# Mutating a minibinder against a bacterial YCII-related domain-containing protein

The target is a bacterial YCII-related domain-containing protein.

Target sequence: MIKYLVLAMRTPAWSDAAIEPHRQWLAAVREAGQLDCTGRFPDGSGGAYVVLAENLDAARELVFTDPIHTSGASDLTIYEWEITG

Starting binder sequence: MTRRERLIEEFREEEARLLREFRENGKPSGITVEGFSLAFDEESPKSEENVQLMVSAAMKAALMQVDKEEQ

The two are predicted to dock like this:
Amino acid sequence: MIKYLVLAMRTPAWSDAAIEPHRQWLAAVREAGQLDCTGRFPDGSGGAYVVLAENLDAARELVFTDPIHTSGASDLTIYEWEITG
Amino acid sequence: MTRRERLIEEFREEEARLLREFRENGKPSGITVEGFSLAFDEESPKSEENVQLMVSAAMKAALMQVDKEEQ
């Protein structure tokens, strides 16, 4: 499994209603053993999380089911992580 | 040095500080560079790799904001 960094930045369509579905989604990904790390930006601009997937296509397939994205509340950007040192 | 280049250097220095803090205490307080902050959730970070990933996230978010301000 490879680590994928997901940056979730709020859009103008943000609603606090997206928070609980997002948390439930994160809990399900964690239960499946695919959630490595989570964090938030205290200024309310968004957050970040790390998922485990076989490849970039699998990571996109998983991550784009996140209700914070499907509801339009946040834009997601996915980065593949490579440890070089 | 541009603001962008300076921020990248500062995030590298912050990463080094947080890795030392993680090695010594297990739970770094969070990432802060020039008012850009990321807070770890309760169960994070669990590894040095988690620290490195979250510093990268904070840096990428900060650079997005700087790029917007310069557009």

Every structure and binding outcome here comes from computation, not from experiment.

## 1. N50L

Predicted affinity falls sharply with N50L. In the starting design, which serves as the first parent, N50 sits on the binder's second helix, hydrogen bonds to target D36 and rests against target C37. Leucine is similar in size but cannot make that hydrogen bond, and the variant has no reliable modelled pose. This spot probably needs a polar side chain, and the parent keeps N50.

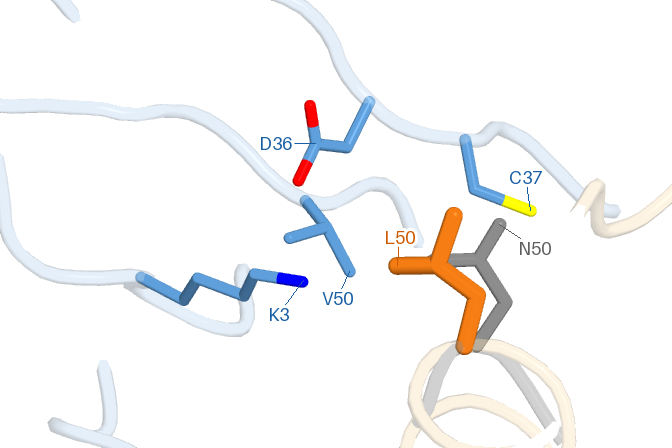
Binder mutation N50L beside target K3, D36, C37 and V50, with the old side chain gray, the new one orange and target residues blue. In every panel, a dashed line is a polar contact in that particular model; the description keeps to bonds found in a majority of the models.

## 2. K60M

The K60M variant ranks lower than the parent. Binder K60, farther along the same helix, lies against target L5 and Y79. Methionine preserves a long, flexible chain but removes the charge, which may be useful here. With the variant's placement uncertain, the contacts cannot settle the cause, and K60 stays.

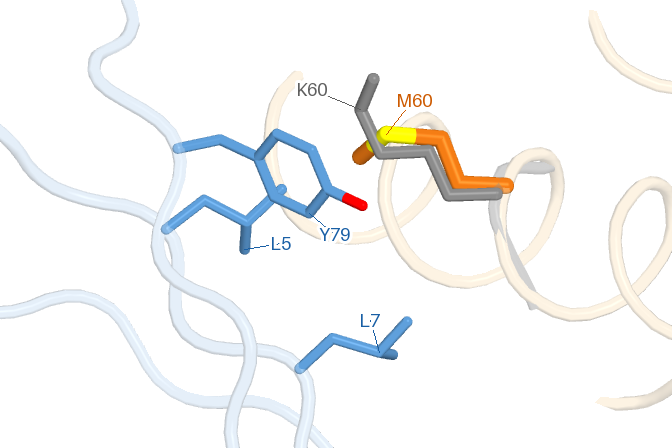
Binder mutation K60M with target L5, L7 and Y79.

## 3. M54Y

M54Y is expected to reduce affinity greatly. From the binder's second helix, M54 reaches target C37, T38, A48 and Y49. Methionine can bend to fit such a surface, whereas tyrosine brings a broad, rigid ring. No dependable complex emerges, plausibly because the ring lacks room, and the mutation is dropped.

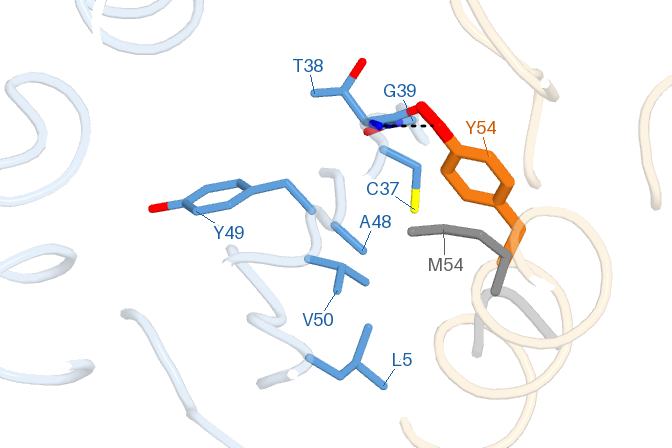
Binder mutation M54Y among target residues including C37, T38, A48 and Y49.

## 4. S37Y+L38F+N50M+A61F

Computed binding goes down steeply for S37Y+L38F+N50M+A61F. On the parent's second strand, S37 touches target P42 and L38 touches target F41. On its helix, N50 hydrogen bonds to target D36, and A61 meets target M9 and F41.

The variant cannot be placed with confidence. Losing polarity at position 50 or adding bulk at position 61 could be responsible, but the four effects cannot be separated. None of the mutations is kept.

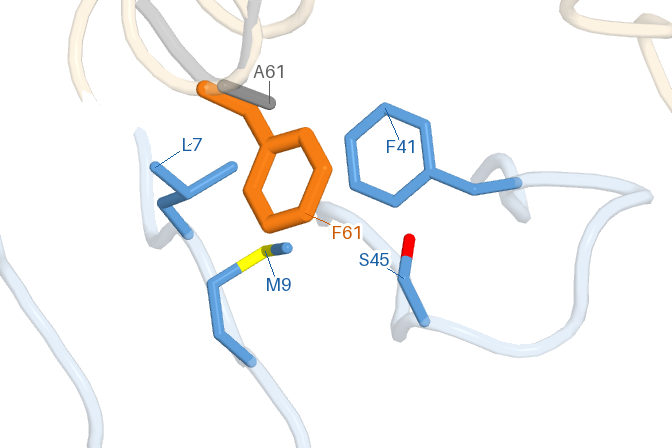
Binder mutation A61F, with the variant laid onto the parent's pose, near target L7, M9, F41 and S45.

## 5. A39D

With A39D, predicted affinity rises. Binder A39, on the second strand, forms a backbone-to-backbone hydrogen bond with target R40 and leans on target R40 and P42. Aspartate preserves all of this, while binder S56 gains a contact with target W81.

A negative side chain beside a positive arginine is a likely source of the benefit, although this model shows no salt bridge between them. The A39D variant becomes the parent.

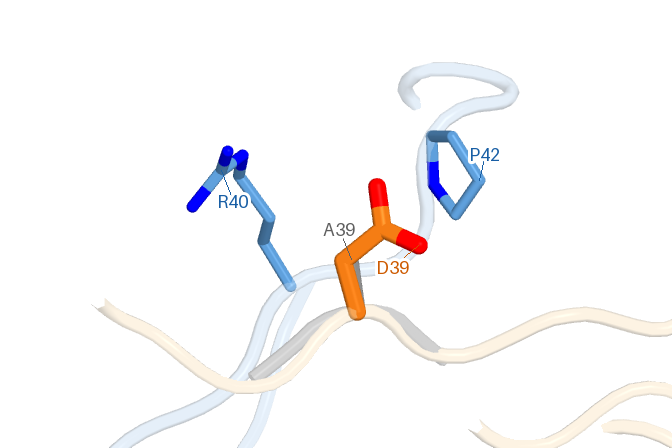
Binder mutation A39D next to target R40 and P42.

## 6. S44H

S44H ranks far lower than the new parent. Binder S44 lies in the loop between the second strand and second helix, where it touches target C37 and hydrogen bonds to the backbone of target T38. Serine can approach a backbone closely, and a histidine ring may be too large to do the same. The variant's binding mode is unresolved, and S44 is retained.

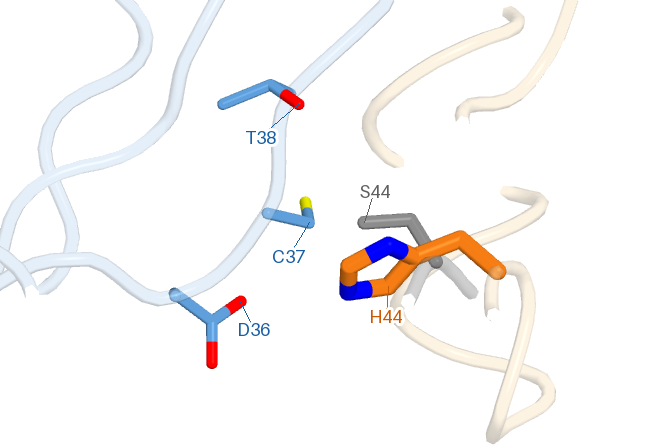
Binder mutation S44H with target D36, C37 and T38.

## 7. L53V

Computed binding goes down with L53V. Binder L53, on the second helix, sits against target V50 and W81. Valine keeps these partners and adds target L5. Elsewhere, binder E49 picks up target I83, and binder M54 picks up target T38 and G39.

The contacts therefore do not explain the loss. Valine is shorter and less suited to a helix than leucine, so it may fit less well despite having more neighbours. The parent keeps L53.

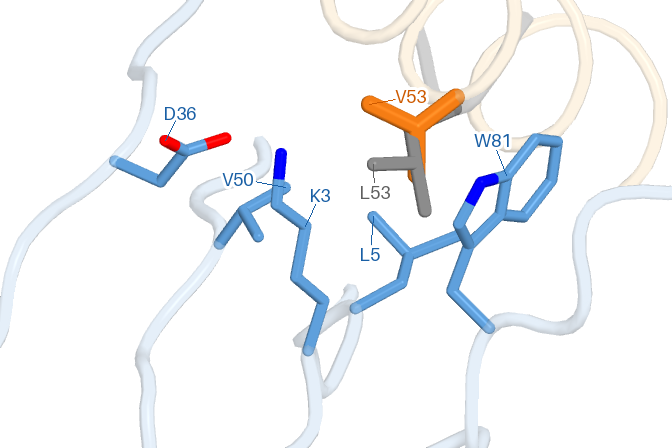
Binder mutation L53V near target residues including L5, V50 and W81.

## 8. S44N+N50H+L53Y+A57M

Together, S44N+N50H+L53Y+A57M are expected to reduce affinity severely. The parent's S44 and N50 hydrogen bond to target T38 and D36, respectively, while its L53 meets target V50 and W81 and its A57 meets target L5. Every replacement is larger, and no convincing pose is found. Crowding is a reasonable guess, though it cannot be assigned to one position. The whole set is discarded.

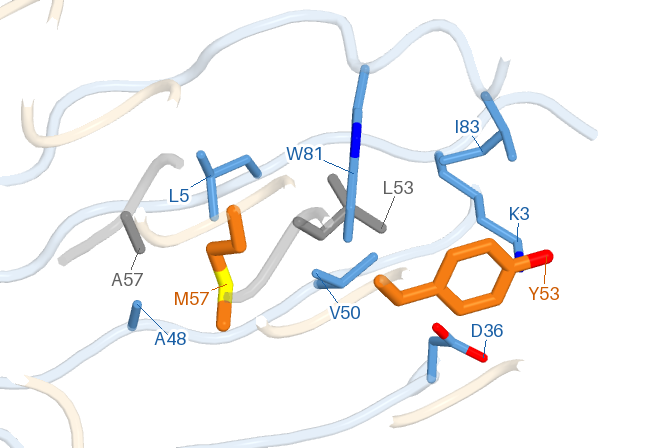
Binder mutations L53Y+A57M with target residues including L5, A48, V50 and W81.

## 9. N50D

N50D is expected to enhance affinity. Binder position 50 stays against target C37 but trades its hydrogen bond to target D36 for a salt bridge with target K3. Nearby, binder K46 gains a hydrogen bond to the backbone of target D36, binder S47 gains one to target K3, and binder L53 now touches that lysine too. Binder S56 loses its contact with target W81.

The new aspartate sits close to the like charge of target D36, but the interactions around the lysine apparently outweigh any repulsion. The parent now carries A39D+N50D.

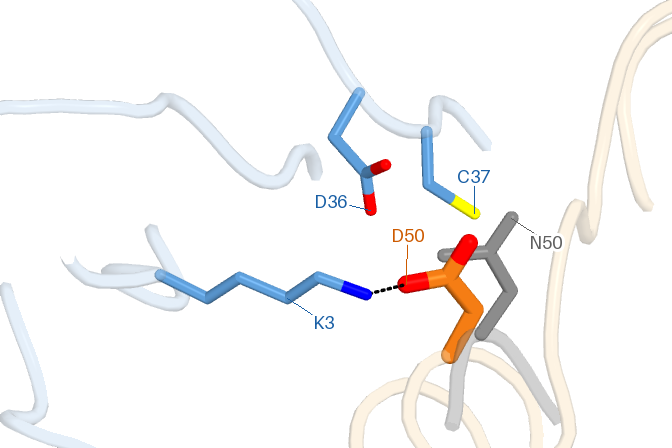
Binder mutation N50D beside target K3, D36 and C37.

## 10. L53E

Predicted affinity falls steeply with L53E. The parent's L53 nestles against target K3, V50 and W81. Glutamate might seem a good partner for the lysine, but it would also bring a charge against valine and tryptophan, where shedding its water is probably costly. The variant gives no trustworthy pose and is set aside.

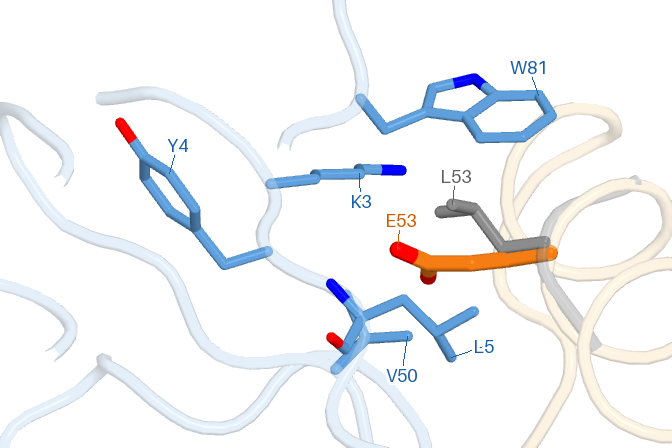
Binder mutation L53E, laid onto the parent's pose, near target K3, L5, V50 and W81.

## 11. K27E+G30S+V51I+Q52M

Computed binding goes up with K27E+G30S+V51I+Q52M. Binder loop positions 27 and 30 and helix position 51 make no consistent contact with the target before or after. Only position 52 does, lying against target W81 as either glutamine or methionine.

Methionine's nonpolar, sulfur-containing chain may suit the tryptophan ring better than an amide does. However, the other mutations could act through the binder's fold or charge, so the gain belongs to the group. All four join A39D+N50D in the parent.

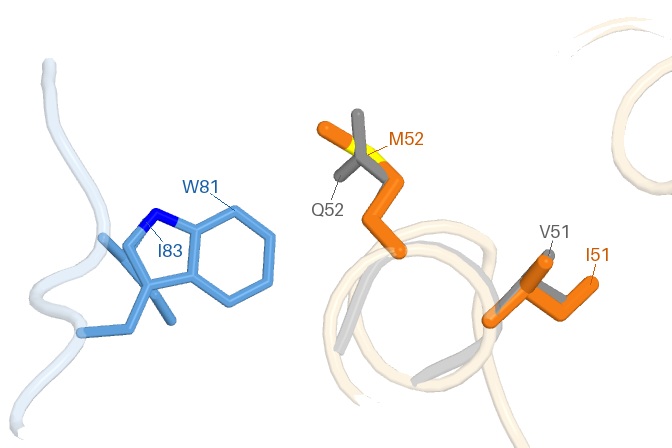
Binder mutations V51I+Q52M with target W81 and I83.

## 12. D39A+D50N+L53P+M54H

The D39A+D50N+L53P+M54H variant ranks much lower. In the current parent, D39 forms a salt bridge with target R40 and D50 forms one with target K3, and reverting them removes both charges. Proline is also likely to distort the helix where binder L53 meets target V50 and W81, while histidine puts a polar ring where binder M54 meets target C37, T38 and A48. Any of these could explain why no clear pose emerges. The parent is unchanged.

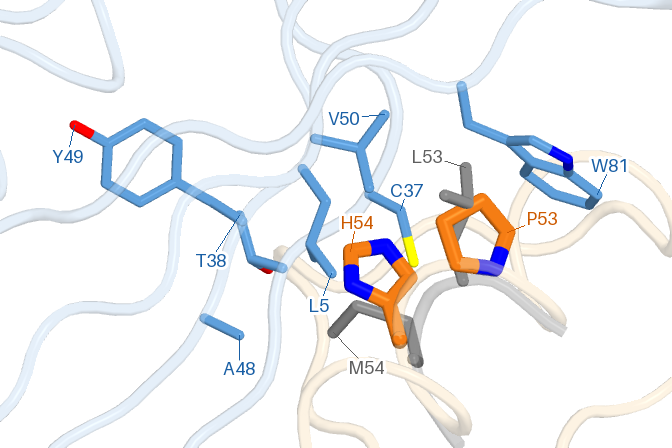
Binder mutations L53P+M54H, laid onto the parent's pose, near target C37, T38, A48, V50 and W81.

## 13. L38P

L38P is expected to reduce affinity by a wide margin. Binder L38 covers target G39 and F41, right beside the backbone pairing of binder D39 with target R40. Proline restricts the backbone and lacks an amide hydrogen, so it probably disturbs this strand. The variant has no well-defined position on the target, and leucine stays.

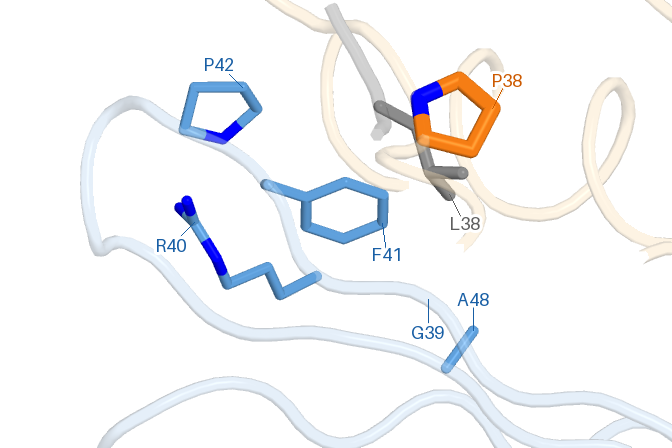
Binder mutation L38P with target G39, R40, F41, P42 and A48.

## 14. A58W

For A58W, computed binding goes down sharply. Binder A58, on the second helix, only grazes target F41. Tryptophan makes fuller contact with that ring, but binder M64 loses its contact with target L7. The large side chain may prop this end of the helix away from the target, so that a local gain costs more elsewhere. A58 is retained.

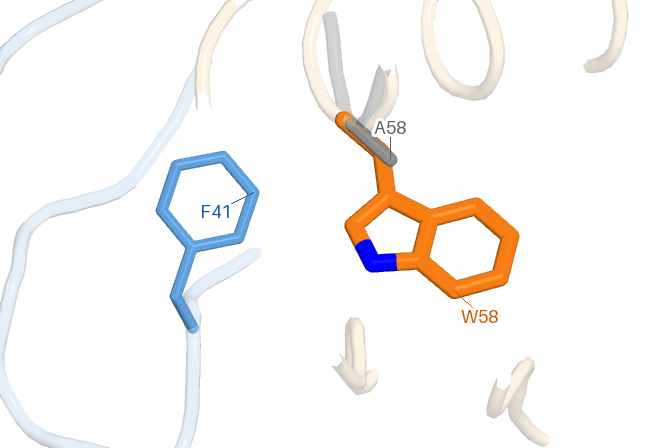
Binder mutation A58W next to target F41.

## 15. D39S+M52R+L53I+K60L

Predicted affinity falls heavily with D39S+M52R+L53I+K60L. Serine cannot reproduce the salt bridge from binder D39 to target R40. The other mutations alter binder M52 and L53, both against target W81, and binder K60, against target Y79. The modelled complex is too uncertain to show which change matters most, and none is carried forward.

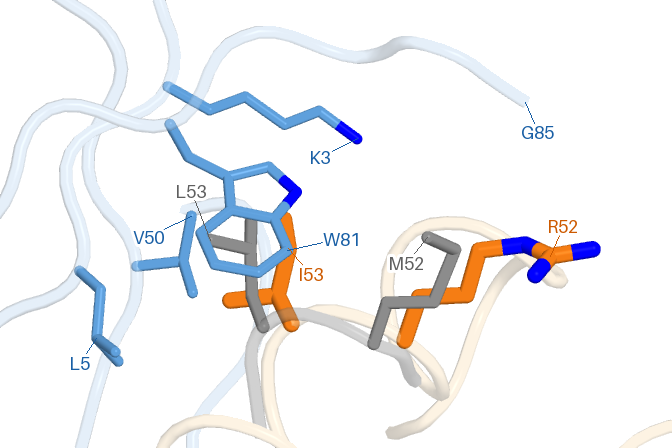
Binder mutations M52R+L53I near target residues including K3, L5, V50 and W81.

## 16. E49F

E49F ranks far lower than the parent. Near the start of the second helix, binder E49 forms a salt bridge with target K3 and also touches target I83. Phenylalanine could in principle suit the isoleucine, but it cannot balance the lysine's charge. No reliable pose results, which suggests that the charge pairing matters. The glutamate stays.

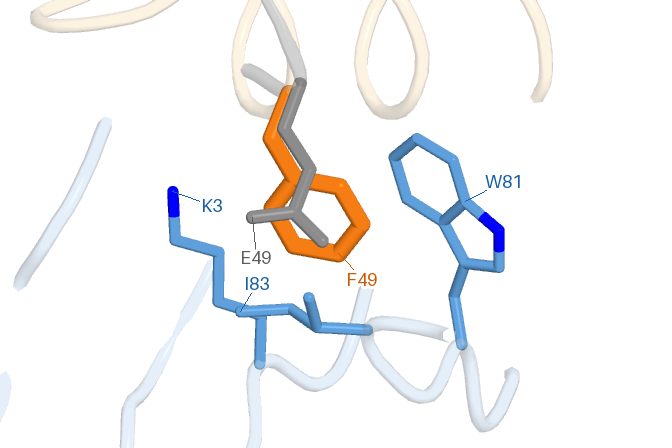
Binder mutation E49F, laid onto the parent's pose, with target K3, W81 and I83.

## 17. L38F

Predicted affinity is essentially unchanged by L38F. Like leucine, phenylalanine at binder position 38 contacts target G39 and F41, and it also reaches target R40 and A48. Binder M54 gains a contact with target Y49.

The site appears to tolerate a larger hydrophobic group without benefiting from it, which also makes L38F an unlikely sole cause of the loss in variant 4. The parent keeps L38.

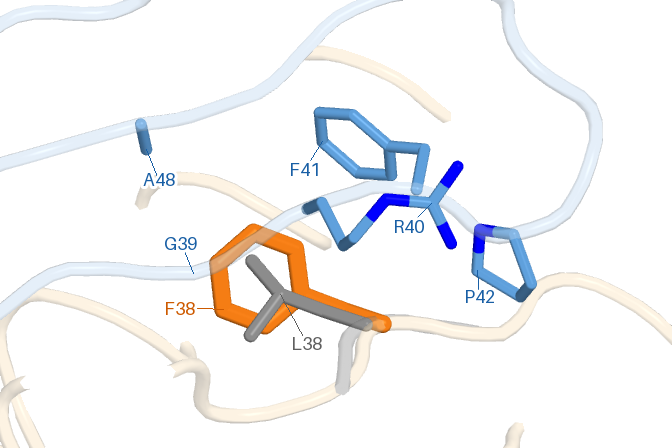
Binder mutation L38F among target G39, R40, F41, P42 and A48.

## 18. E43F

E43F is expected to reduce affinity. Binder loop residue E43 forms a salt bridge with target R30, lies along target L35, C37 and T38, and hydrogen bonds to that threonine through its backbone. Phenylalanine keeps the backbone-to-backbone bond and touches target R30, L35 and C37, but gives up the salt bridge and the other interactions with target T38. Nonpolar contact seems a poor replacement for these, and E43 is kept.

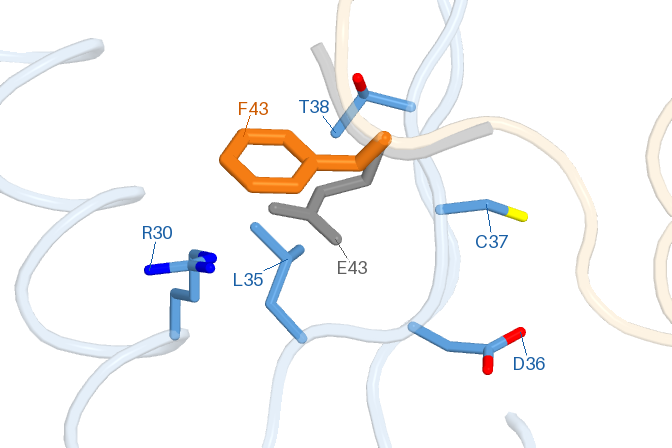
Binder mutation E43F with target R30, L35, D36, C37 and T38.

## 19. E43S+P45W+M54L+S56W

Computed binding goes down greatly for E43S+P45W+M54L+S56W. Serine removes the binder charge that pairs with target R30, and leucine puts a branched chain where binder M54 fits against target C37, T38 and A48. Bulky tryptophans replace binder P45, which touches target C37, and binder S56, which just brushes target L5. Lost charge and crowding may both contribute, but without a credible pose the cause remains open. The parent stands.

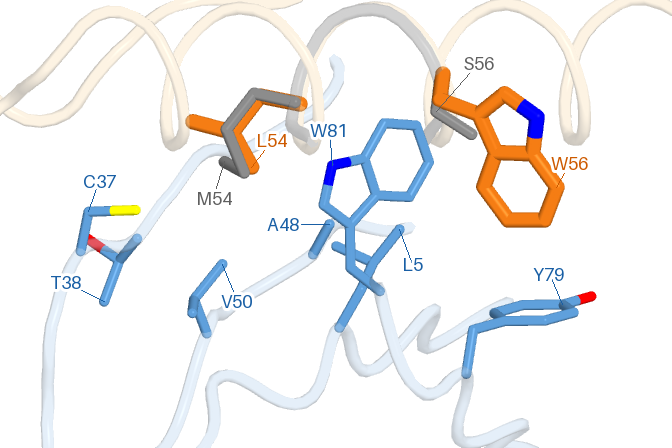
Binder mutations M54L+S56W near target residues including L5, C37, T38, A48 and W81.

## The final design

The best design is variant 11, which carries K27E+G30S+A39D+N50D+V51I+Q52M. Its predicted affinity is far higher than that of the starting design, and its interface is modelled with confidence.

Final binder sequence: MTRRERLIEEFREEEARLLREFRENGEPSSITVEGFSLDFDEESPKSEEDIMLMVSAAMKAALMQVDKEEQ

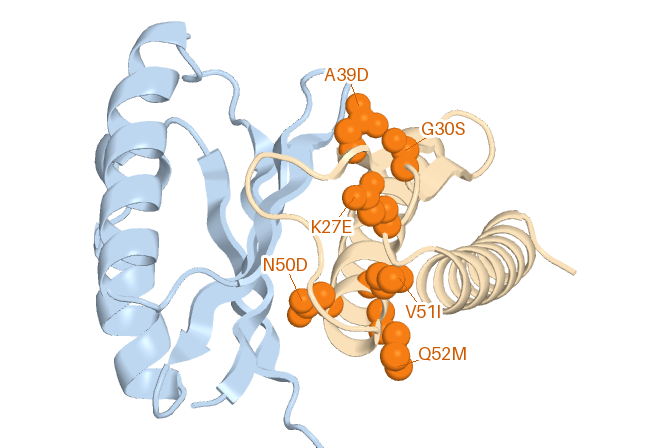
The whole final complex, with the target pale blue, the binder pale orange and side chains that differ from the start as orange spheres.

## What this target wants from a binder

The predictions favor a strand and loop that pair with the backbone of target R40 and T38, supported by acidic side chains facing the target's positive ones. Binder D39 pairs with target R40, binder E42 and E43 with target R30, and binder E49 and D50 with target K3. The two aspartates have the clearest support, since each raises predicted affinity as a single mutation.

The nonpolar contacts favor medium-sized side chains: binder L53 against target V50 and W81, and a flexible binder M54 against target C37, T38 and A48. Binder M52 also lies on target W81, although its own contribution is not isolated. Binder position 38 accepts leucine or phenylalanine beside target F41, and position 60 does better with lysine than methionine beside target Y79. Small residues appear to suit binder positions 44 and 58.

The predictions argue against hydrophobic replacements at binder positions 43, 49 and 50, bulky rings at 44, 54 and 58, glutamate or valine at 53, and proline at 38. Extra contacts alone do not reliably raise computed binding, which tends to reward side chains that match the target's charges and fit the space available.